# Mutating a nanobody against a Mesorhizobium DUF982 protein

The target is a DUF982 domain-containing protein from Mesorhizobium: MSELILPTPMRIKPHGSDTIRDVATLRDASEILIDWPQAKRGPFYQAAREKIEAALETQTGAAEAQEAFAALCSHAGVLVR

The starting nanobody, numbered sequentially along its chain, is: DVQLVESGGGLVQPGGSLRLSCAASGFTLGDRPSGWFRQAPGKEREFIGSISNGGDITFYAVSEKGRFTISRDNSKNTLYLQMNSLRPEDTAVYYCAAVDKSRSRPSQAYWGQGTLVTVSS

Co-folded model of the target and the binder:
């Protein structure tokens, strides 16, 4: 559907990857979550997934979803500074 | 090659208006989410607002409420930022951004080089 650039586009280095990915839309974040390692799907992952899925369905709450995704990425140590 | 080029910056008096342009080459802007950001000296880049692919949804930072309007002219492959009621605090380099996304590859974010807006007496 329609996509928007997020207020704070992010760069991450996914687990086991040599490639840095731009996360500029919620769909970008959703794609990162699809590949998230099963063993690392704790409470931060669940919160991020819930908020991103809700935001994609309602097309509202993008800032809150991004905050949850950023918290997950910071916790997991995958944010590129 | 994909390129975004901002223009329309310059010196403007407080309370004035200015329209920035972002011309895209190398891809069709109308199929991509796009947006405007700015960076004042010594500060982090700040989100202004974005427009969805297709143009049906816009989203603005709360701080820009009612003063700035994003639009796109697909026939000219150009994104616009209309700025009204300008204040000295709006002085910054203004950047446009667009995301090129393929179903078969990760998104690529493209940024322009920036255009300087100075709001001063």
């Amino acid at each position: 559907m329609s996509e928007l650039i997020l207020p704070t586009p992010m760069r991450i280095k996914p687990h086991g990857s040599d490639t840095i990915r731009d996360v500029a839309t919620l769909r970008d974040a959703s794609e990162i979550l699809i590949d998230w390692p099963q063993a690392k799907r704790g409470p931060f992952y669940q919160a991020a997934r819930e908020k991103i899925e809700a935001a994609l369905e309602t097309q509202t709450g993008a800032a809150e979803a991004q905050e949850a995704f950023a918290a997950l990425c910071s916790h997991a140590g995958v944010l590129v500074r | 090659d994909v390129q975004l080029v901002e223009s329309g910056g310059g010196l403007v008096q407080p309370g004035g208006s200015l329209r920035l342009s972002c011309a895209a080459s190398g891809f069709t802007l109308g199929d991509r989410p796009s947006g405007w950001f700015r960076q004042a000296p010594g500060k982090e880049r700040e989100f202004i607002g974005s427009i969805s692919n297709g143009g049906d949804i816009t989203f603005y930072a709360v701080s820009e409420k009612g003063r700035f309007t994003i639009s796109r002219d697909n026939s000219k492959n150009t994104l616009y930022l209309q700025m009204n009621s300008l204040r000295p605090e709006d002085t910054a380099v203004y950047y446009c951004a667009a995301v090129d996304k393929s179903r078969s590859r990760p998104s690529q974010a493209y940024w322009g080089q920036g255009t300087l807006v100075t709001v001063s007496s």

All structures here, and all gains or losses in binding, are computed rather than measured.

1. What would you expect from applying S34R+D56Y+I57M to the starting nanobody, our first baseline? Expect weaker binding, probably. The mutant adds a positive charge in CDR1, while in CDR2 it trades an acid for a ring and a branched side chain for a flexible one. Neither version has a reliable modelled position on the target, so contacts cannot explain the decline.

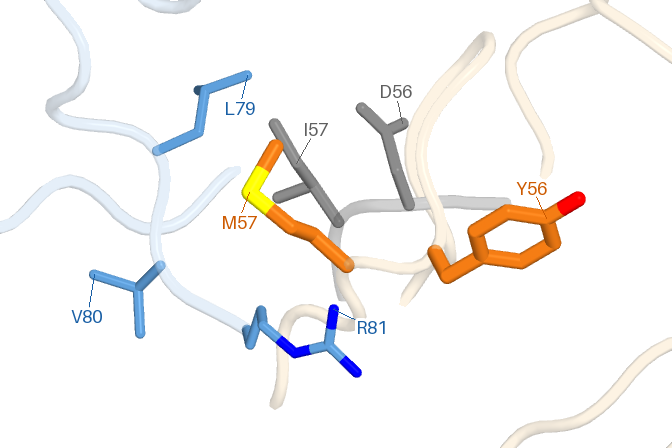
I57M and D56Y near target Leu79, Val80 and Arg81, with the old binder laid onto the new pose, old side chains gray, new ones orange and target residues blue. In every panel, a dashed line is a polar contact in that particular model; the description keeps to bonds found in a majority of the models.

2. Does I57L hurt or help binding? Neither, the prediction says. Leucine keeps this CDR2 position greasy and the same size, moving only the branch point. The binding mode remains uncertain, and the baseline keeps Ile57.

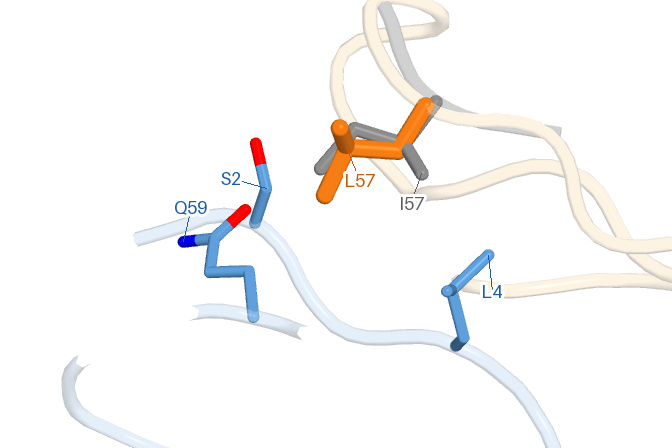
I57L beside target Ser2, Leu4 and Gln59.

3. Is S34D+S52D+S107N harmful or helpful to the complex? Harmful, as modelled. One serine in each CDR becomes a larger polar residue, two of them negatively charged. Without a trustworthy complex, the cause stays open.

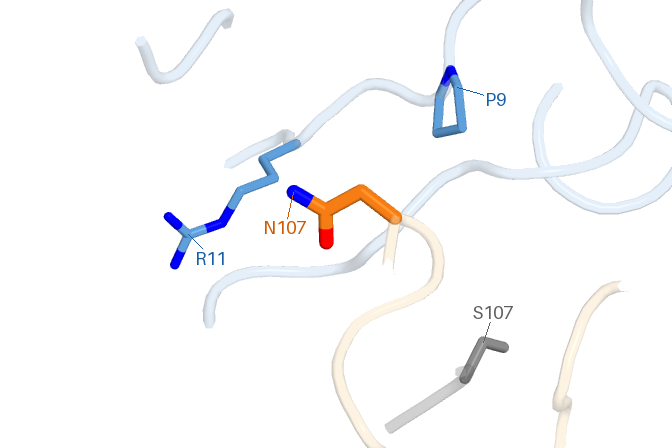
S107N near target Pro9 and Arg11, with the old binder laid onto the new pose.

4. Compared with the baseline, does G35F improve binding? No, predicted binding declines. A bulky ring may be hard to fit where CDR1 has only a glycine, but the placement is too uncertain to confirm that.

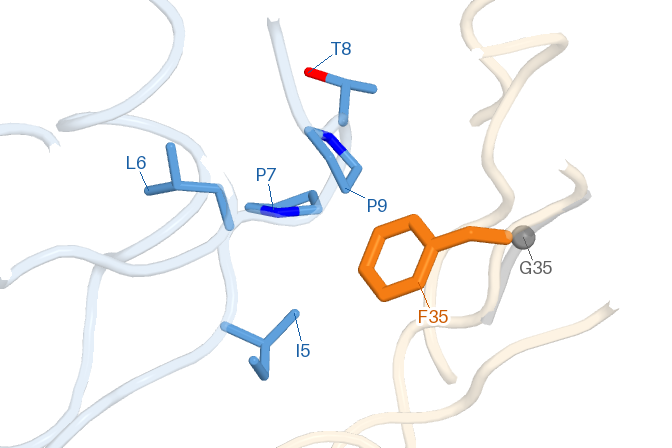
G35F near target Ile5 through Pro9, with the old binder laid onto the new pose.

5. What should we expect from A98L+V99I? Weaker binding is predicted. Both mutations enlarge hydrophobic side chains at the start of CDR3. The nanobody still finds no convincing seat on the target, leaving no contacts to interpret.

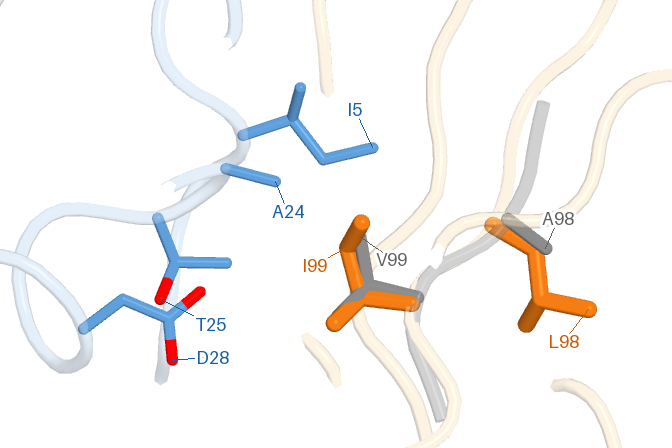
A98L and V99I with target Ile5, Ala24, Thr25 and Asp28.

6. Would you say S52D+I57P hurts or helps? It hurts, by the prediction. CDR2 receives a negative charge and a proline, which restricts the backbone. Either could be responsible, and there is no dependable structure to consult.

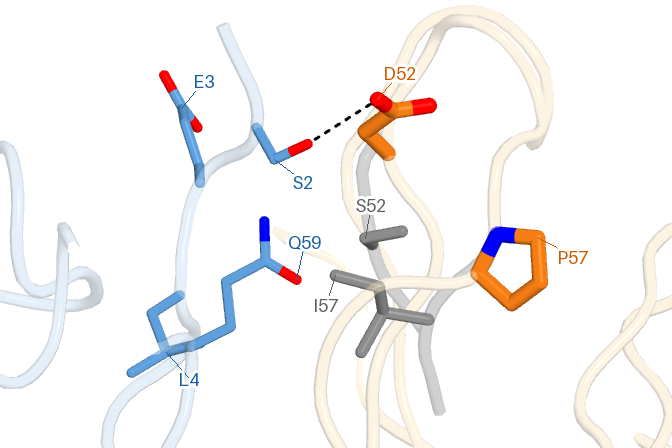
S52D and I57P with target Ser2, Glu3, Leu4 and Gln59.

7. Is D56H+Q108H harmful or helpful? Neither, as it computes as roughly neutral. Histidines in CDR2 and CDR3 leave the binding mode unresolved, and the starting sequence remains the baseline.

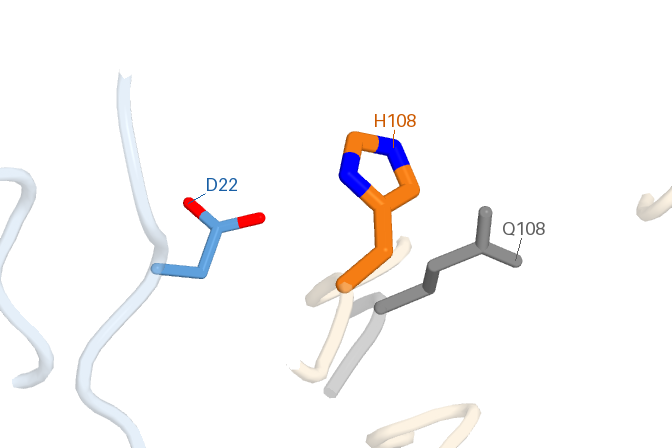
Q108H beside target Asp22.

8. Does the P106Y mutant bind better than the baseline? Yes, predicted binding improves. The nanobody now has a credible position, with Tyr106 in CDR3 resting against target Arg21. Aromatic rings pair well with arginine's flat, charged tip, and removing proline may also let the loop rearrange. P106Y is carried forward.

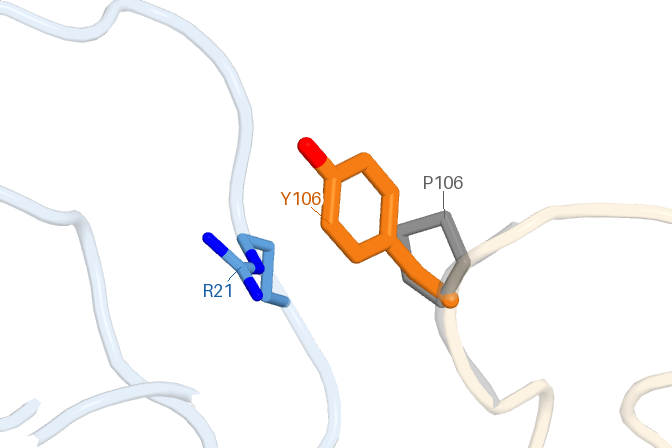
P106Y beside target Arg21.

9. What would you expect if S50D+Y106L+A109S were applied? Expect much weaker binding. In the baseline, Ser50 in CDR2 hydrogen bonds to the backbone of target Ile5, Tyr106 meets target Arg21, and Ala109 in CDR3 holds target Asp22 through packing and a backbone hydrogen bond. The mutant alters all three and loses its defined position, so no single mutation can be blamed.

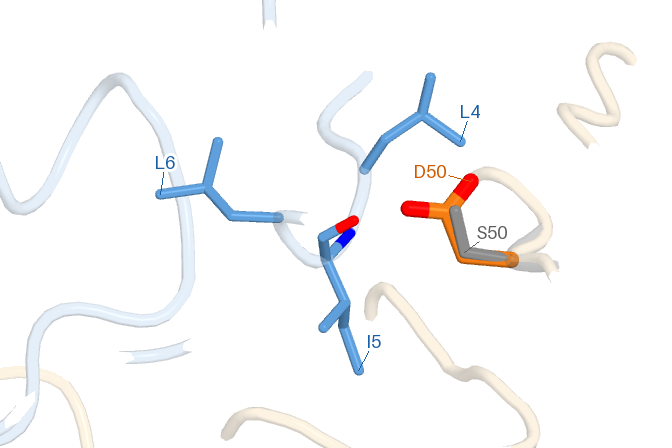
S50D near target Leu4, Ile5 and Leu6, with the mutant laid onto the earlier design's pose.

10. Does S104G hurt or help? Neither, as computed. This CDR3 position makes no lasting contact with the target as serine or glycine, which probably explains the tolerance. The baseline keeps Ser104.

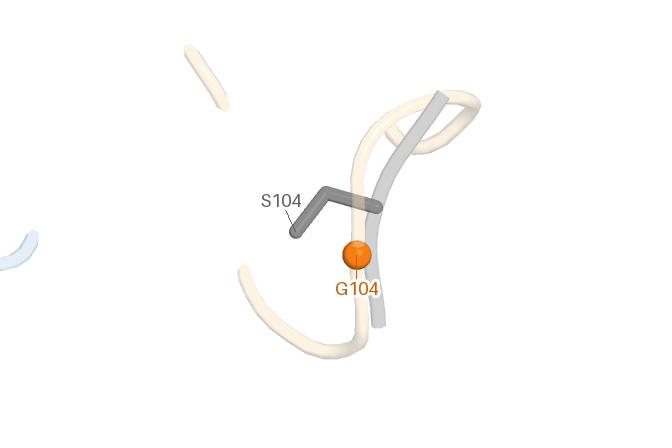
S104G, with no target residue close enough to draw.

11. Is S52R+A109N harmful or helpful to the complex? Very harmful, in the prediction. Binder Ser52 sits against target Leu4 and binder Ala109 against target Asp22, and with both replaced the complex is no longer well defined. A long, charged arginine may fit poorly beside leucine, though the asparagine could also contribute.

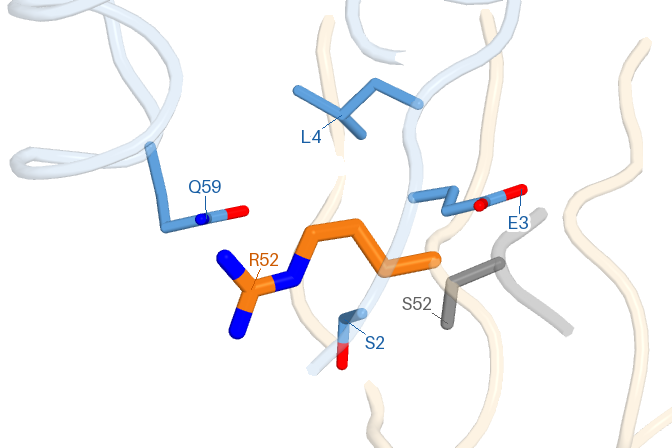
S52R with target Ser2, Glu3, Leu4 and Gln59.

12. Does Q108R+A109Y improve on the baseline? Yes, predicted binding improves greatly. Binder position 108 only grazes target Asp22 before and after. Tyr109 gives up alanine's backbone hydrogen bond but spreads across target Pro9, Asp22 and Ala24, while binder Phe59 gains contact with target Pro7. The broader packing is a plausible cause, although neither mutation is tested alone. Both join the baseline.

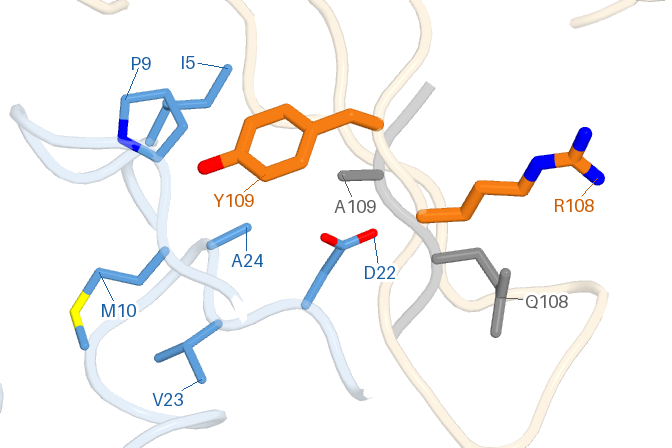
Q108R and A109Y with target residues including Pro9, Asp22 and Ala24.

13. What would you expect from Y106P, which restores the original proline? Expect weaker binding, likely. Proline hardly reaches target Arg21, where the tyrosine lies against it. This single reversal suggests that the ring still matters alongside binder Tyr109, and Tyr106 stays.

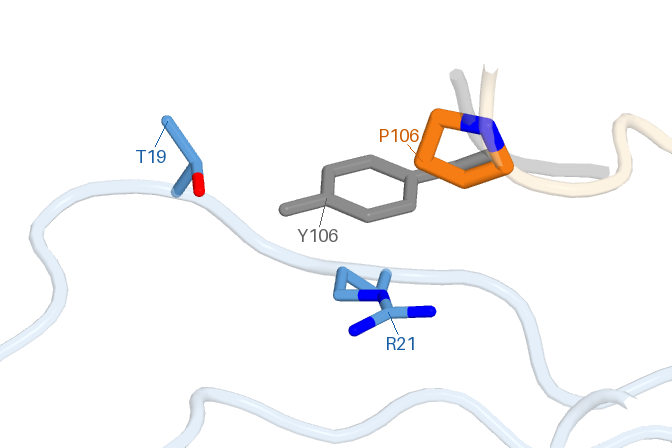
Y106P with target Thr19 and Arg21.

14. Does S107G hurt or help binding? It is predicted to hurt badly. Ser107 in CDR3 hydrogen bonds to Asp28 on a target helix, and glycine does so through its backbone instead. Nearby contacts shuffle: binder Lys101 moves its salt bridge from target Glu31 to Glu3, while binder Arg105 and Tyr106 take up Glu31. The serine may hold the loop in a useful shape that flexible glycine cannot maintain.

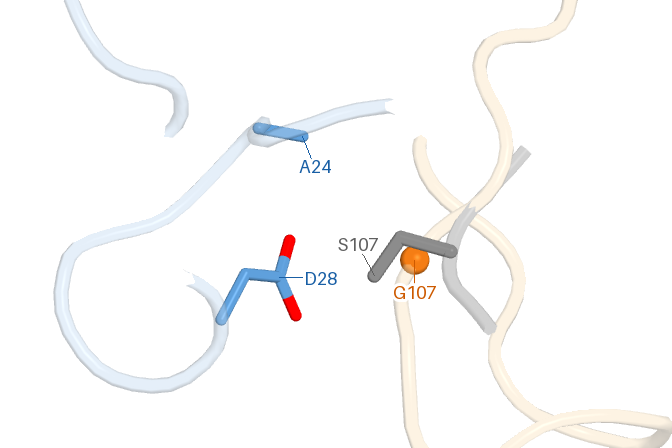
S107G with target Ala24 and Asp28.

15. Is I57T harmful or helpful? Neither, with modelled binding about level. Binder Ile57 touches target Ser2, Leu4 and Gln59, whereas threonine keeps Leu4 and hydrogen bonds to Gln59. The new bond may offset the lost packing. Ile57 is retained.

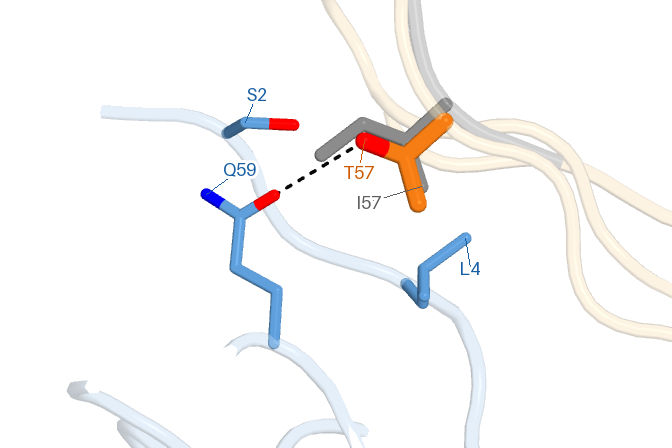
I57T with target Ser2, Leu4 and Gln59.

16. Compared with the baseline, does G35A+G54N+F59M bind better? Yes, computed binding improves. Ala35 sets a methyl group against target Ile5, which glycine only skims, and Asn54 just brushes target Ser2. Met59 keeps phenylalanine's contacts with target Leu4 and Pro7 and also reaches Ala62. Elsewhere, binder Pro33 gains target Ile5 and binder Tyr106 gains target Thr19, while binder Ser52 leaves target Leu4 and binder Asn53 loses its hydrogen bonds to the backbone of target Glu3. Better hydrophobic fit seems to outweigh those losses, but the credit belongs to the set. All three are carried forward.

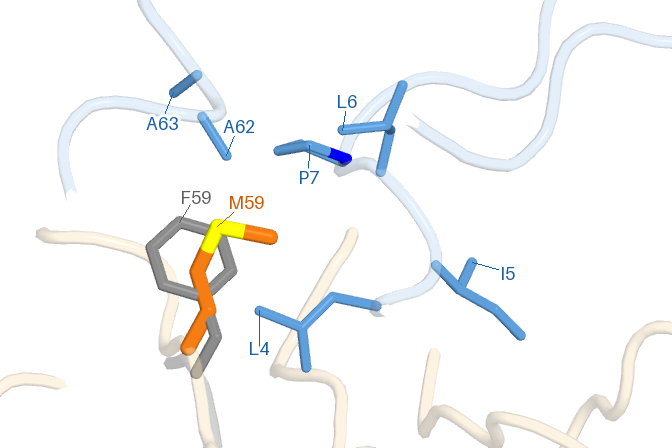
F59M with target Leu4 through Pro7, Ala62 and Ala63.

17. What should we expect from Y109F? Expect much weaker binding. Phenylalanine keeps the contacts with target Pro9, Asp22 and Ala24 and even adds Ile5, yet binder Tyr106 loses target Thr19 and binder Trp111 loses target Pro9. The hydroxyl may help position the ring and its loop, but the contacts do not fully explain so large a drop.

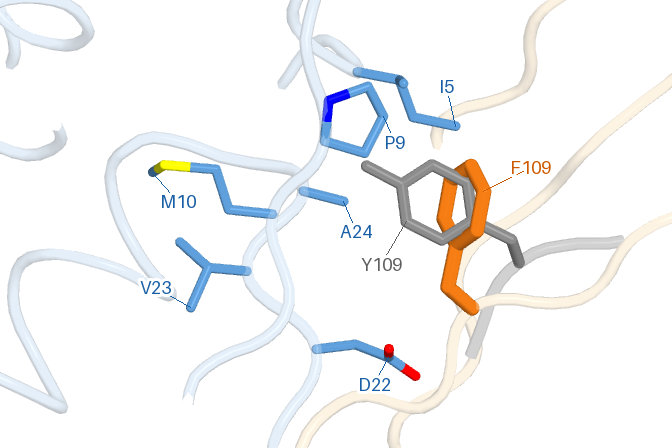
Y109F with target residues including Ile5, Pro9, Asp22 and Ala24.

18. Would you say S50D+S52N+Y109G hurts or helps? It hurts severely in the prediction, and the nanobody can no longer be placed reliably. Glycine removes the ring covering target Pro9, Asp22 and Ala24, aspartate puts a charge where binder Ser50 meets target Ile5, and asparagine replaces the serine beside target Ser2. Their separate costs are unknown.

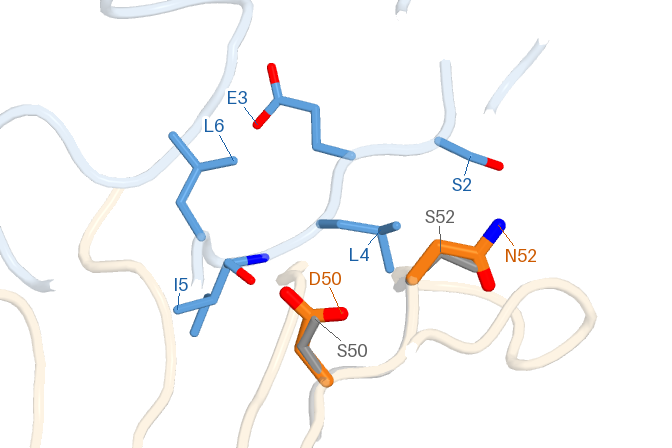
S50D and S52N near target Ser2 through Leu6, with the mutant laid onto the earlier design's pose.

19. Is M59D harmful or helpful to the complex? Very harmful, as modelled. Binder Met59 nestles among target Leu4, Pro7 and Ala62, while aspartate scarcely reaches Leu4. Binder Tyr109 picks up target Ile5, but binder Tyr106 loses target Thr19. A short, charged side chain probably suits this nonpolar patch poorly, and Met59 stays.

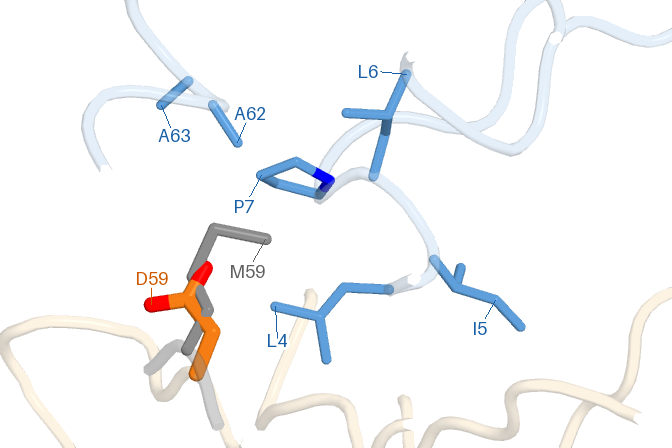
M59D with target Leu4 through Pro7, Ala62 and Ala63.

The best design is mutant 16, which carries G35A+G54N+F59M+P106Y+Q108R+A109Y and is predicted to bind far better than the start: DVQLVESGGGLVQPGGSLRLSCAASGFTLGDRPSAWFRQAPGKEREFIGSISNNGDITMYAVSEKGRFTISRDNSKNTLYLQMNSLRPEDTAVYYCAAVDKSRSRYSRYYWGQGTLVTVSS

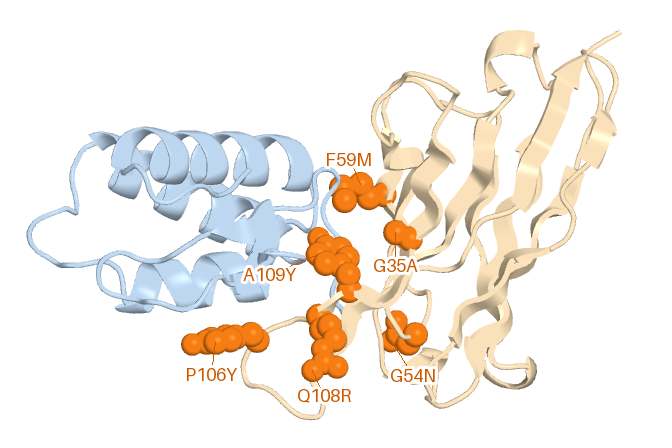
The final complex, with the target pale blue, the binder pale orange and side chains that differ from the start as orange spheres.

The predictions favor a binder that covers the target's hydrophobic stretch from Leu4 to Pro9 with mostly nonpolar side chains. Binder Pro33, Ala35, Phe37 and Val99 gather around target Ile5, whose backbone also bonds to binder Ser50. Binder Phe47, Ile57, Met59 and Trp111 cover the rest. A small side chain at 35 and a long hydrophobic one at 59 appear to suit, although they arrive together.

In CDR3, the predictions favor tyrosine at 106, against target Thr19 and Arg21, and tyrosine specifically at 109, across target Pro9, Asp22 and Ala24. The acidic target helix takes polar partners: binder Ser107 hydrogen bonds to Asp28, and binder Lys101 forms salt bridges with Asp28 and Glu31.

Glycine at binder position 104 and threonine at 57 look tolerable. The predictions argue against aspartate at 59, proline at 106, glycine at 107 and phenylalanine at 109, and phenylalanine at 35 fares poorly in the starting design. Every mutant that replaces Ser50 or Ser52 also loses ground, always alongside other mutations, so keeping both small and uncharged is the cautious choice.